# Designing a minibinder for a MaoC-like dehydratase domain protein

The target is the N-terminal of MaoC-like dehydratase domain-containing protein from Candidatus Lokiarchaeota archaeon.

Target sequence: MDIEEMKKNAAFLIENVKGLDIPGSASFGIRYKKLVDFAKLYGITDPKYVGSEEDGIIACHGFANFFTIKAVYKLLIGFTVVQDGKPRGIMLDPGYLLHTANVYNWEECINVKPSDRLTATGKCIDAWLNEKNMMLFYKFLVKVVNQDEEIVCKVTITAGVRKGGY

Starting binder sequence: MIISKDDELDYKEILKELGLEEVLKEGDLKSIDYVEEETEEGIILYINFEFVDKDGKVKLTVDVTVFIEN

Every structure and every effect on binding here is computed rather than measured, reflecting how a predictive model judges the interface.

## The binder's fourth strand and positions beyond it

What happens when the starting binder takes Val58 to Ala, in a loop, with Lys59 to Asn and Thr61 to Arg on its fourth strand?

Result: The substitutions are expected to hurt badly. Originally, Val58 rests against target His61, while Lys59 and Thr61 form backbone hydrogen bonds with target Trp106 and Tyr104, as paired strands do. The new design cannot be placed reliably on the target, so its contacts are unknown. Arginine may be too bulky for the threonine's place.

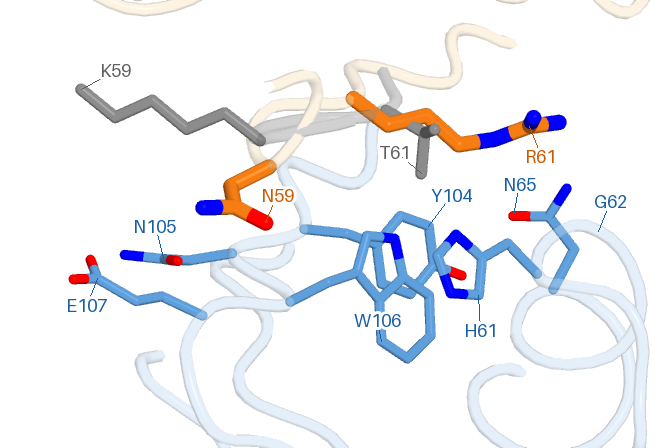
Thr61 to Arg and Lys59 to Asn, with old side chains gray, new ones orange, and target residues including His61, Tyr104 and Trp106 blue. Here and below, any dashes link polar atoms that lie close in one sampled model; some don't hold up in repeat predictions, and the text doesn't count them.

What about Asp7 to Glu, in a binder loop, together with Leu24 to Tyr in the second helix?

Result: The pair is computed to be favorable, and this design becomes the incumbent, the best so far and the basis for further substitutions. Neither position touches the target consistently, before or after, so the contacts do not explain the gain.

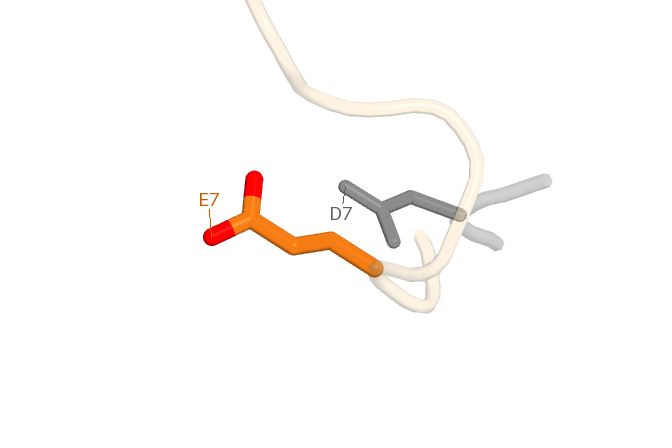
Asp7 to Glu, with no target residue near enough to draw.

How does the fourth strand respond to Lys59 to Gln, Val64 to Tyr and Thr65 to Ser?

Result: By the score, this design is far inferior to the incumbent. The backbone bonds to target Trp106 and Thr100 survive, and Tyr64 lies against target Ala101, which valine only grazed. Binder Leu18 and Leu60 also reach target Val103. However, Gln59 loses lysine's contact with target Glu107. Removing a positive charge beside that acid may contribute, though the substitutions cannot be separated.

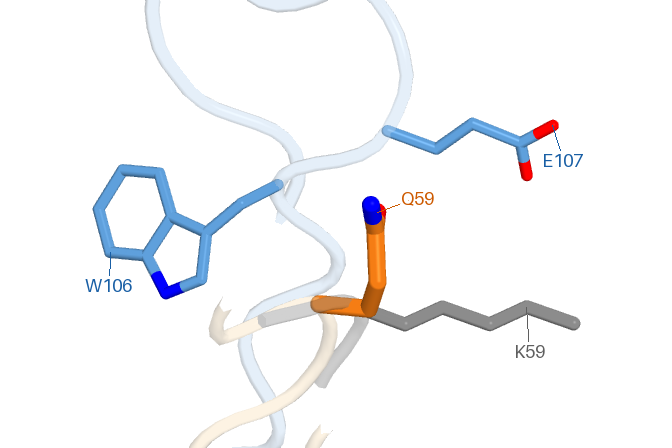
Lys59 to Gln beside target Trp106 and Glu107.

Suppose the binder takes Leu18 to Ile in its first helix, plus Lys59 to Arg and Thr61 to Lys. What follows?

Result: The combination is computed to be strongly unfavorable and is dropped. In the incumbent, Leu18 brushes the target around Thr100 and Thr158, and Thr61 both hydrogen bonds to and rests on target Trp106. No dependable bound arrangement emerges afterward. Arginine preserves the charge at position 59, so that charge alone appears insufficient to hold the interface.

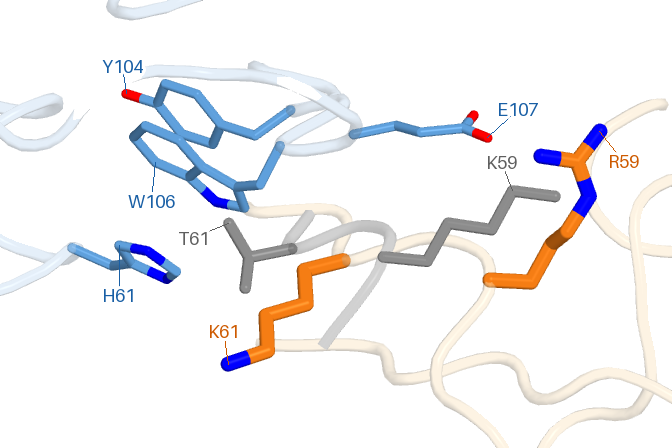
Thr61 to Lys and Lys59 to Arg near target His61, Tyr104, Trp106 and Glu107.

Do Lys59 to Thr, Leu60 to Tyr and Thr65 to Gln suit the binder's fourth strand?

Result: They are expected to hurt, and the incumbent stays. Thr59 keeps the backbone bond to target Trp106 and the contact with Glu107, and Gln65 keeps the backbone bond to target Thr100. Tyr60 touches target Asn105, as leucine did, and adds a hydrogen bond to it. Nothing in these contacts accounts for the decline.

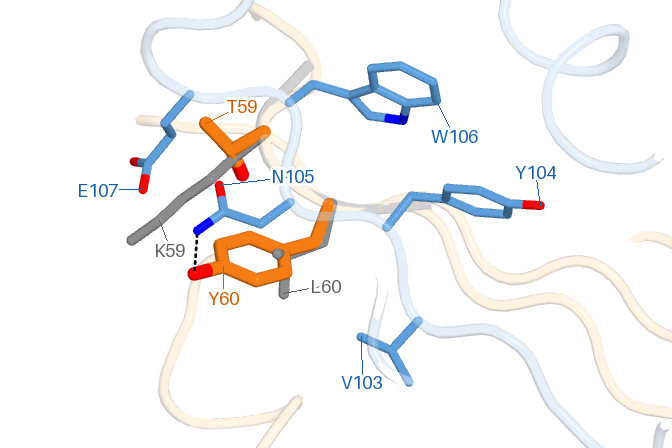
Lys59 to Thr and Leu60 to Tyr along target Val103 through Glu107.

What comes of Leu60 to Val with Val62 to Gln on the same strand?

Result: This design is much inferior by the score. The incumbent sets Leu60 against target Asn105 and Val62 against target Val103, whereas the variant has no trustworthy placement. Shortening one nonpolar side chain and making the other polar plausibly disrupts the packing on this face of the strand.

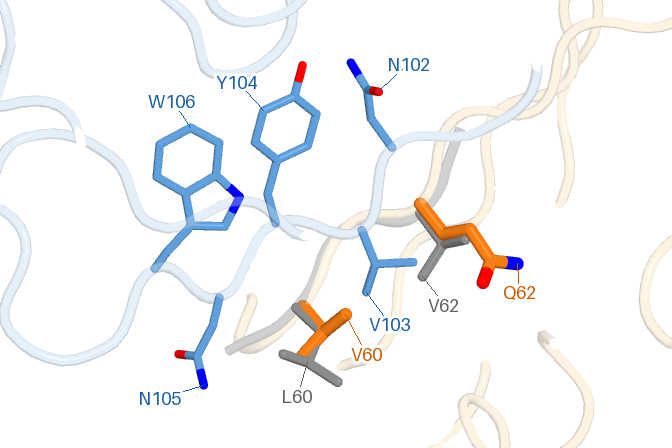
Leu60 to Val and Val62 to Gln opposite target Asn102 through Trp106.

## The binder's helices and the neighboring strand

Does Leu20 to Ile, alone in the binder's second helix, make a difference?

Result: It is expected to help, and Ile20 joins Glu7 and Tyr24 in the incumbent. Both isomers lean on target Val103, and the new contacts arise nearby. Binder Leu18 now settles against target Thr158 and hydrogen bonds to it through the backbone, while binder Glu22 forms a salt bridge with target Lys139. Isoleucine branches closer to the backbone, which may adjust how the helices sit.

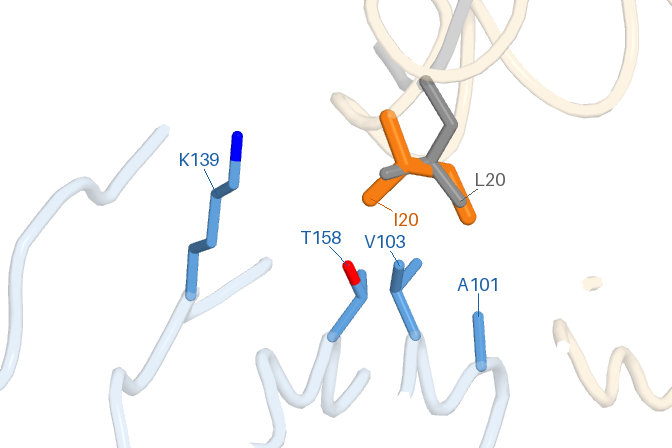
Leu20 to Ile among target Ala101, Val103, Lys139 and Thr158.

How does the binder fare with Ile2 to Val in the first strand, Glu17 to Asn in the first helix and Asp63 to Glu in the fourth strand?

Result: The set is computed to be very unfavorable and is not kept. Glu63 retains aspartate's bonds to target Asn65 and Asn102, and position 2 has no lasting contact either way. Asn17 gives up a faint touch on target Trp128 and Asn130. Binder Leu18 also releases target Thr158, and binder Gly19 loses its backbone bond to target Lys139, suggesting that the helix end has shifted.

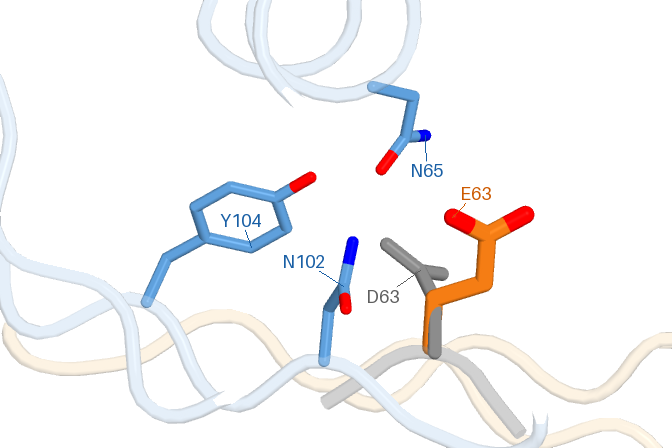
Asp63 to Glu near target Asn65, Asn102 and Tyr104.

What if the fourth strand carries Thr61 to Pro, Asp63 to Glu and Thr65 to Glu?

Result: These substitutions are expected to hurt severely. The original residues pair with the backbone of target Tyr104, Asn102 and Thr100, but the variant yields no convincing complex. Proline lacks the backbone hydrogen used in strand pairing, making it a reasonable suspect, although the glutamates may share the blame.

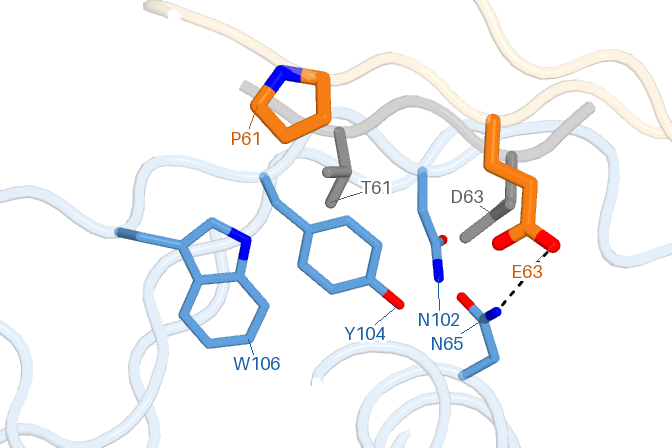
Asp63 to Glu and Thr61 to Pro with target Asn65, Asn102, Tyr104 and Trp106.

Where do Ile20 to Arg and Val62 to Ser leave the binder?

Result: They leave it far inferior by the score. Both positions still touch target Val103. Arg20 adds hydrogen bonds to target Ala101, Thr156 and Thr158, and Ser62 adds one to the backbone of target Asn102. Yet the arginine also brings its positive charge close to target Lys139. Repulsion, along with polar groups around a nonpolar valine, probably outweighs the extra bonds.

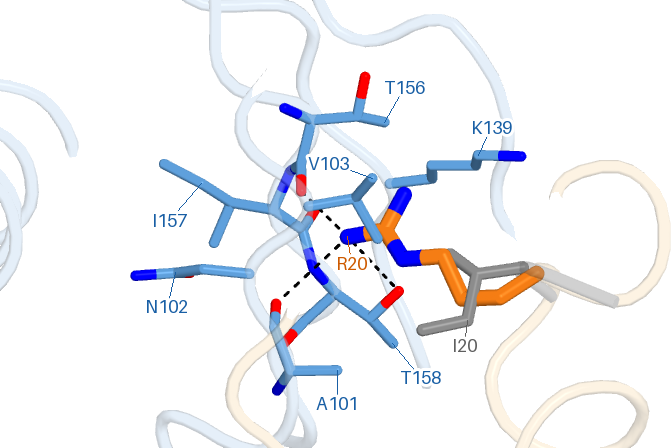
Ile20 to Arg among target Ala101, Val103, Lys139, Thr156 and Thr158.

## Opposite target Asn102 to Asn105

What is the effect of Leu60 to Lys and Thr61 to Asn in the binder?

Result: The computed effect is strongly unfavorable. Lys60 still meets target Asn105, Asn61 preserves the hydrogen bonds to target Tyr104 and Trp106, and both now press against Tyr104. The contacts offer no clear cause. One possibility is that asparagine supports a strand conformation less well than threonine.

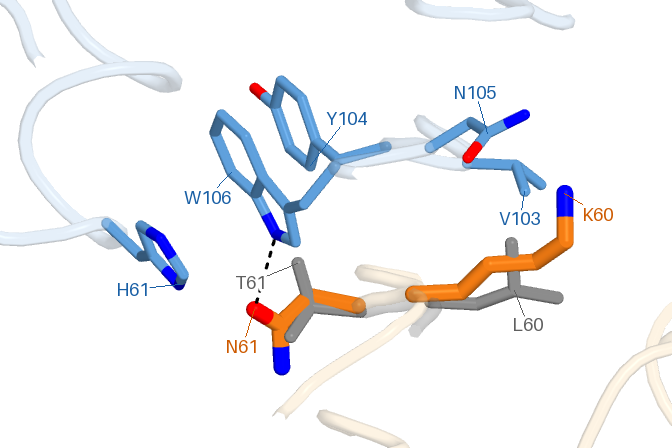
Thr61 to Asn and Leu60 to Lys beside target Tyr104, Asn105 and Trp106.

How does binder Asp63 to His perform on its own?

Result: It is about level by the score, so the incumbent remains. Histidine keeps the backbone bond to target Asn102 but trades the hydrogen bond to target Asn65 for contact with Tyr104. The two interactions may offset each other, or neither may matter much.

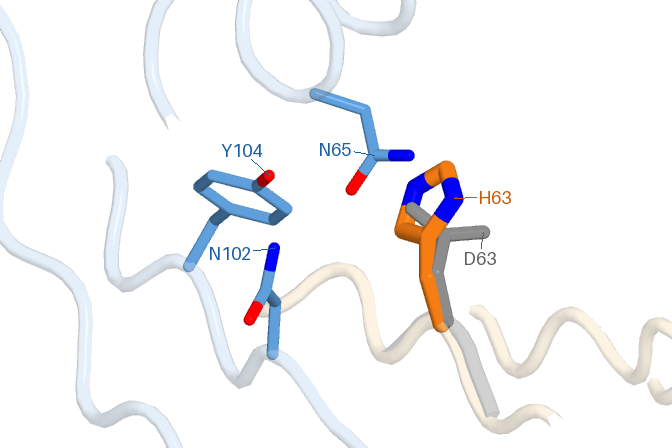
Asp63 to His with target Asn65, Asn102 and Tyr104.

And what of Asp63 to Asn?

Result: The substitution is computed to be roughly neutral, and Asp63 is retained. Asparagine is similar in shape but uncharged, and it makes the same bonds to target Asn65 and Asn102. Together with histidine, it suggests that a negative charge is dispensable here.

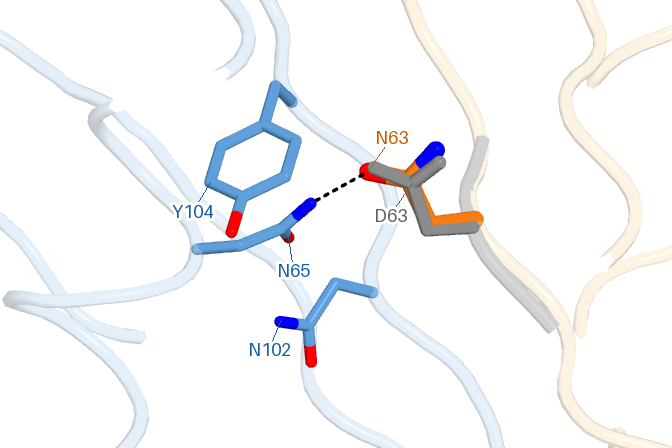
Asp63 to Asn with target Asn65, Asn102 and Tyr104.

## The binder's loops, strands and second helix

What do Asp10 to Thr and Asp53 to Asn, both in binder loops, do alongside Leu60 to Tyr?

Result: This design is superior by the score, and all three substitutions enter the incumbent. Tyr60 spans target Val103 and Asn105, where leucine met only Asn105. Asn53 lightly brushes target Glu107, perhaps more easily without a negative charge, while Thr10 makes no stable contact. Elsewhere, binder Ile2 gains contact with target Met135, and binder Glu7 forms a salt bridge with target Lys132. Tyr60 also appears in an earlier, inferior design, so it cannot take sole credit.

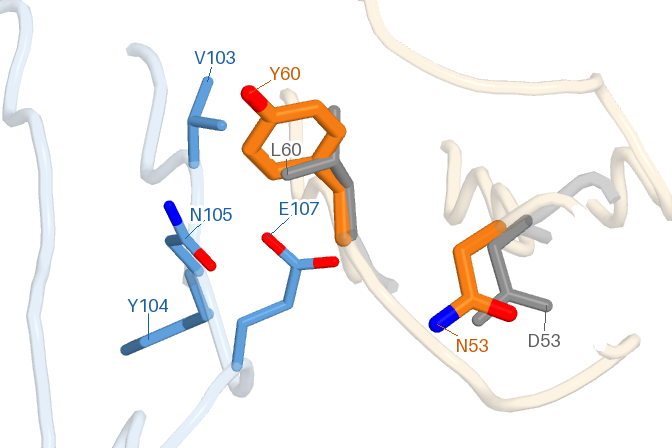
Leu60 to Tyr and Asp53 to Asn near target Val103, Asn105 and Glu107.

How do Ile2 to Tyr, Lys59 to Asn and Thr61 to Val affect this binder?

Result: They are expected to hurt greatly and are discarded. Tyr2 covers target Leu98 and Met135 as isoleucine does, and the backbone pairing at 59 and 61 holds. But Asn59 loses target Glu107, and Val61, lacking threonine's hydroxyl, loses the hydrogen bond to target Trp106. Binder Val58 and Tyr60 also part from target His61 and Val103, respectively. Backbone pairing seems to need support from side chains.

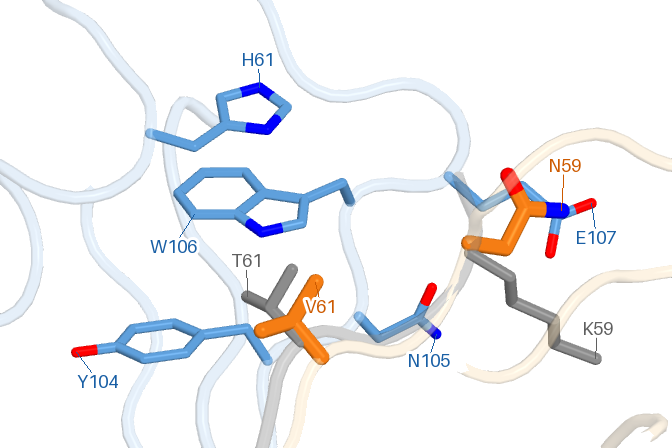
Thr61 to Val and Lys59 to Asn near target His61, Tyr104, Trp106 and Glu107.

What if Ile2 to Tyr comes instead with Thr10 to Asn and Asn53 to Asp?

Result: The combination is computed to be unfavorable, and the incumbent stands. Here Tyr2 only skims target Leu98, Asn133 and Met135, Asp53 loses the light touch on target Glu107, and position 10 still has no steady partner. Binder Glu7 loses its salt bridge, and binder Leu18 loses its contact with target Phe137 and its bond to Thr158. The larger ring may fit less well, but no design tests it alone.

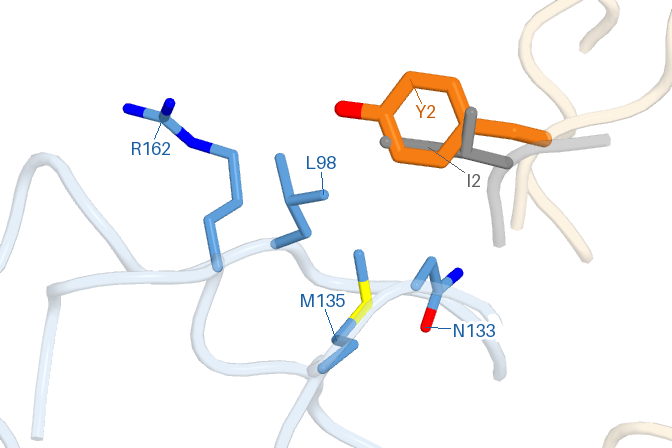
Ile2 to Tyr beside target Leu98, Asn133, Met135 and Arg162.

How does the binder's second helix take Val23 to Ile?

Result: The substitution is expected to hurt, so Val23 stays. Valine sits against target Val103, whereas the larger isoleucine hardly reaches it. Binder Tyr60 also loses Val103, and binder Leu18 no longer rests on target Phe137 and Thr158. The extra carbon probably nudges the surrounding side chains out of place.

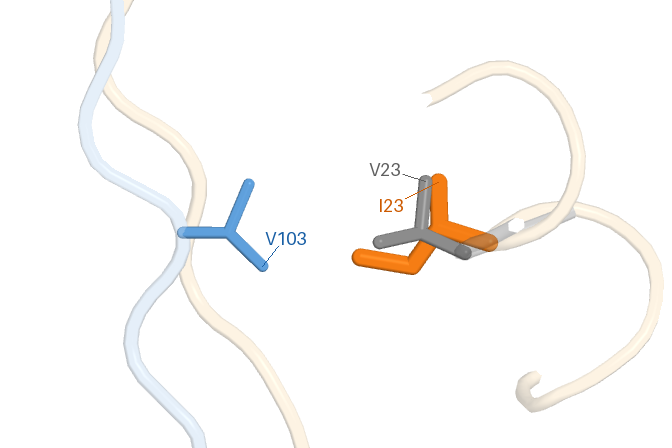
Val23 to Ile next to target Val103.

## The whole interface

The best design carries Asp7 to Glu, Asp10 to Thr, Leu20 to Ile, Leu24 to Tyr, Asp53 to Asn and Leu60 to Tyr. It is far superior to the start by the score, and its interface is predicted with confidence.

Final binder sequence: MIISKDEELTYKEILKELGIEEVYKEGDLKSIDYVEEETEEGIILYINFEFVNKDGKVKYTVDVTVFIEN

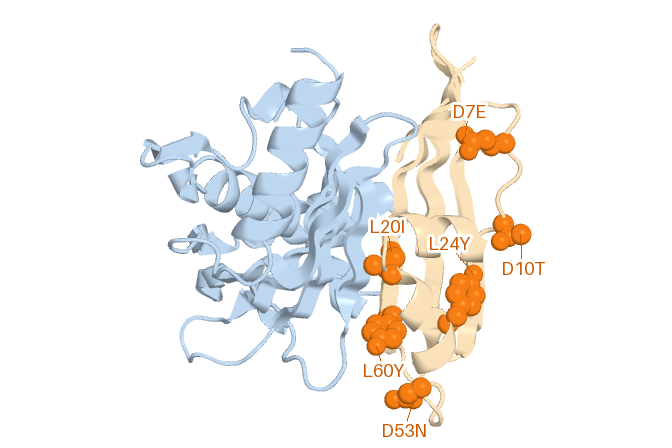
The final complex, with the target pale blue, the binder pale orange and side chains that differ from the start as orange spheres.

The predictions favor a binder strand whose positions 59, 61, 63 and 65 pair with the backbone of target Trp106, Tyr104, Asn102 and Thr100. They favor keeping lysine at 59, beside target Glu107, and threonine at 61, whose compact side chain can hydrogen bond to Trp106. Every design replacing either is inferior, though each carries other substitutions too. Position 63 accepts aspartate, asparagine or histidine about equally.

Around target Val103, the preference is for closely fitted, largely nonpolar side chains: binder Ile20, Val23, Tyr60 and Val62. Single substitutions support isoleucine over leucine at 20 and valine over isoleucine at 23. The best design also sets binder Leu18 against target Phe137 and Thr158, Ile2 against target Leu98 and Met135, Val58 against target His61, and Glu7 opposite target Lys132.

The predictions argue against added bulk at 23 and, less certainly because the substitutions come in groups, against proline or long positive side chains at 61, polar residues at 62, and a positive charge at 20 near target Lys139. Extra hydrogen bonds alone are no assurance of better predicted binding.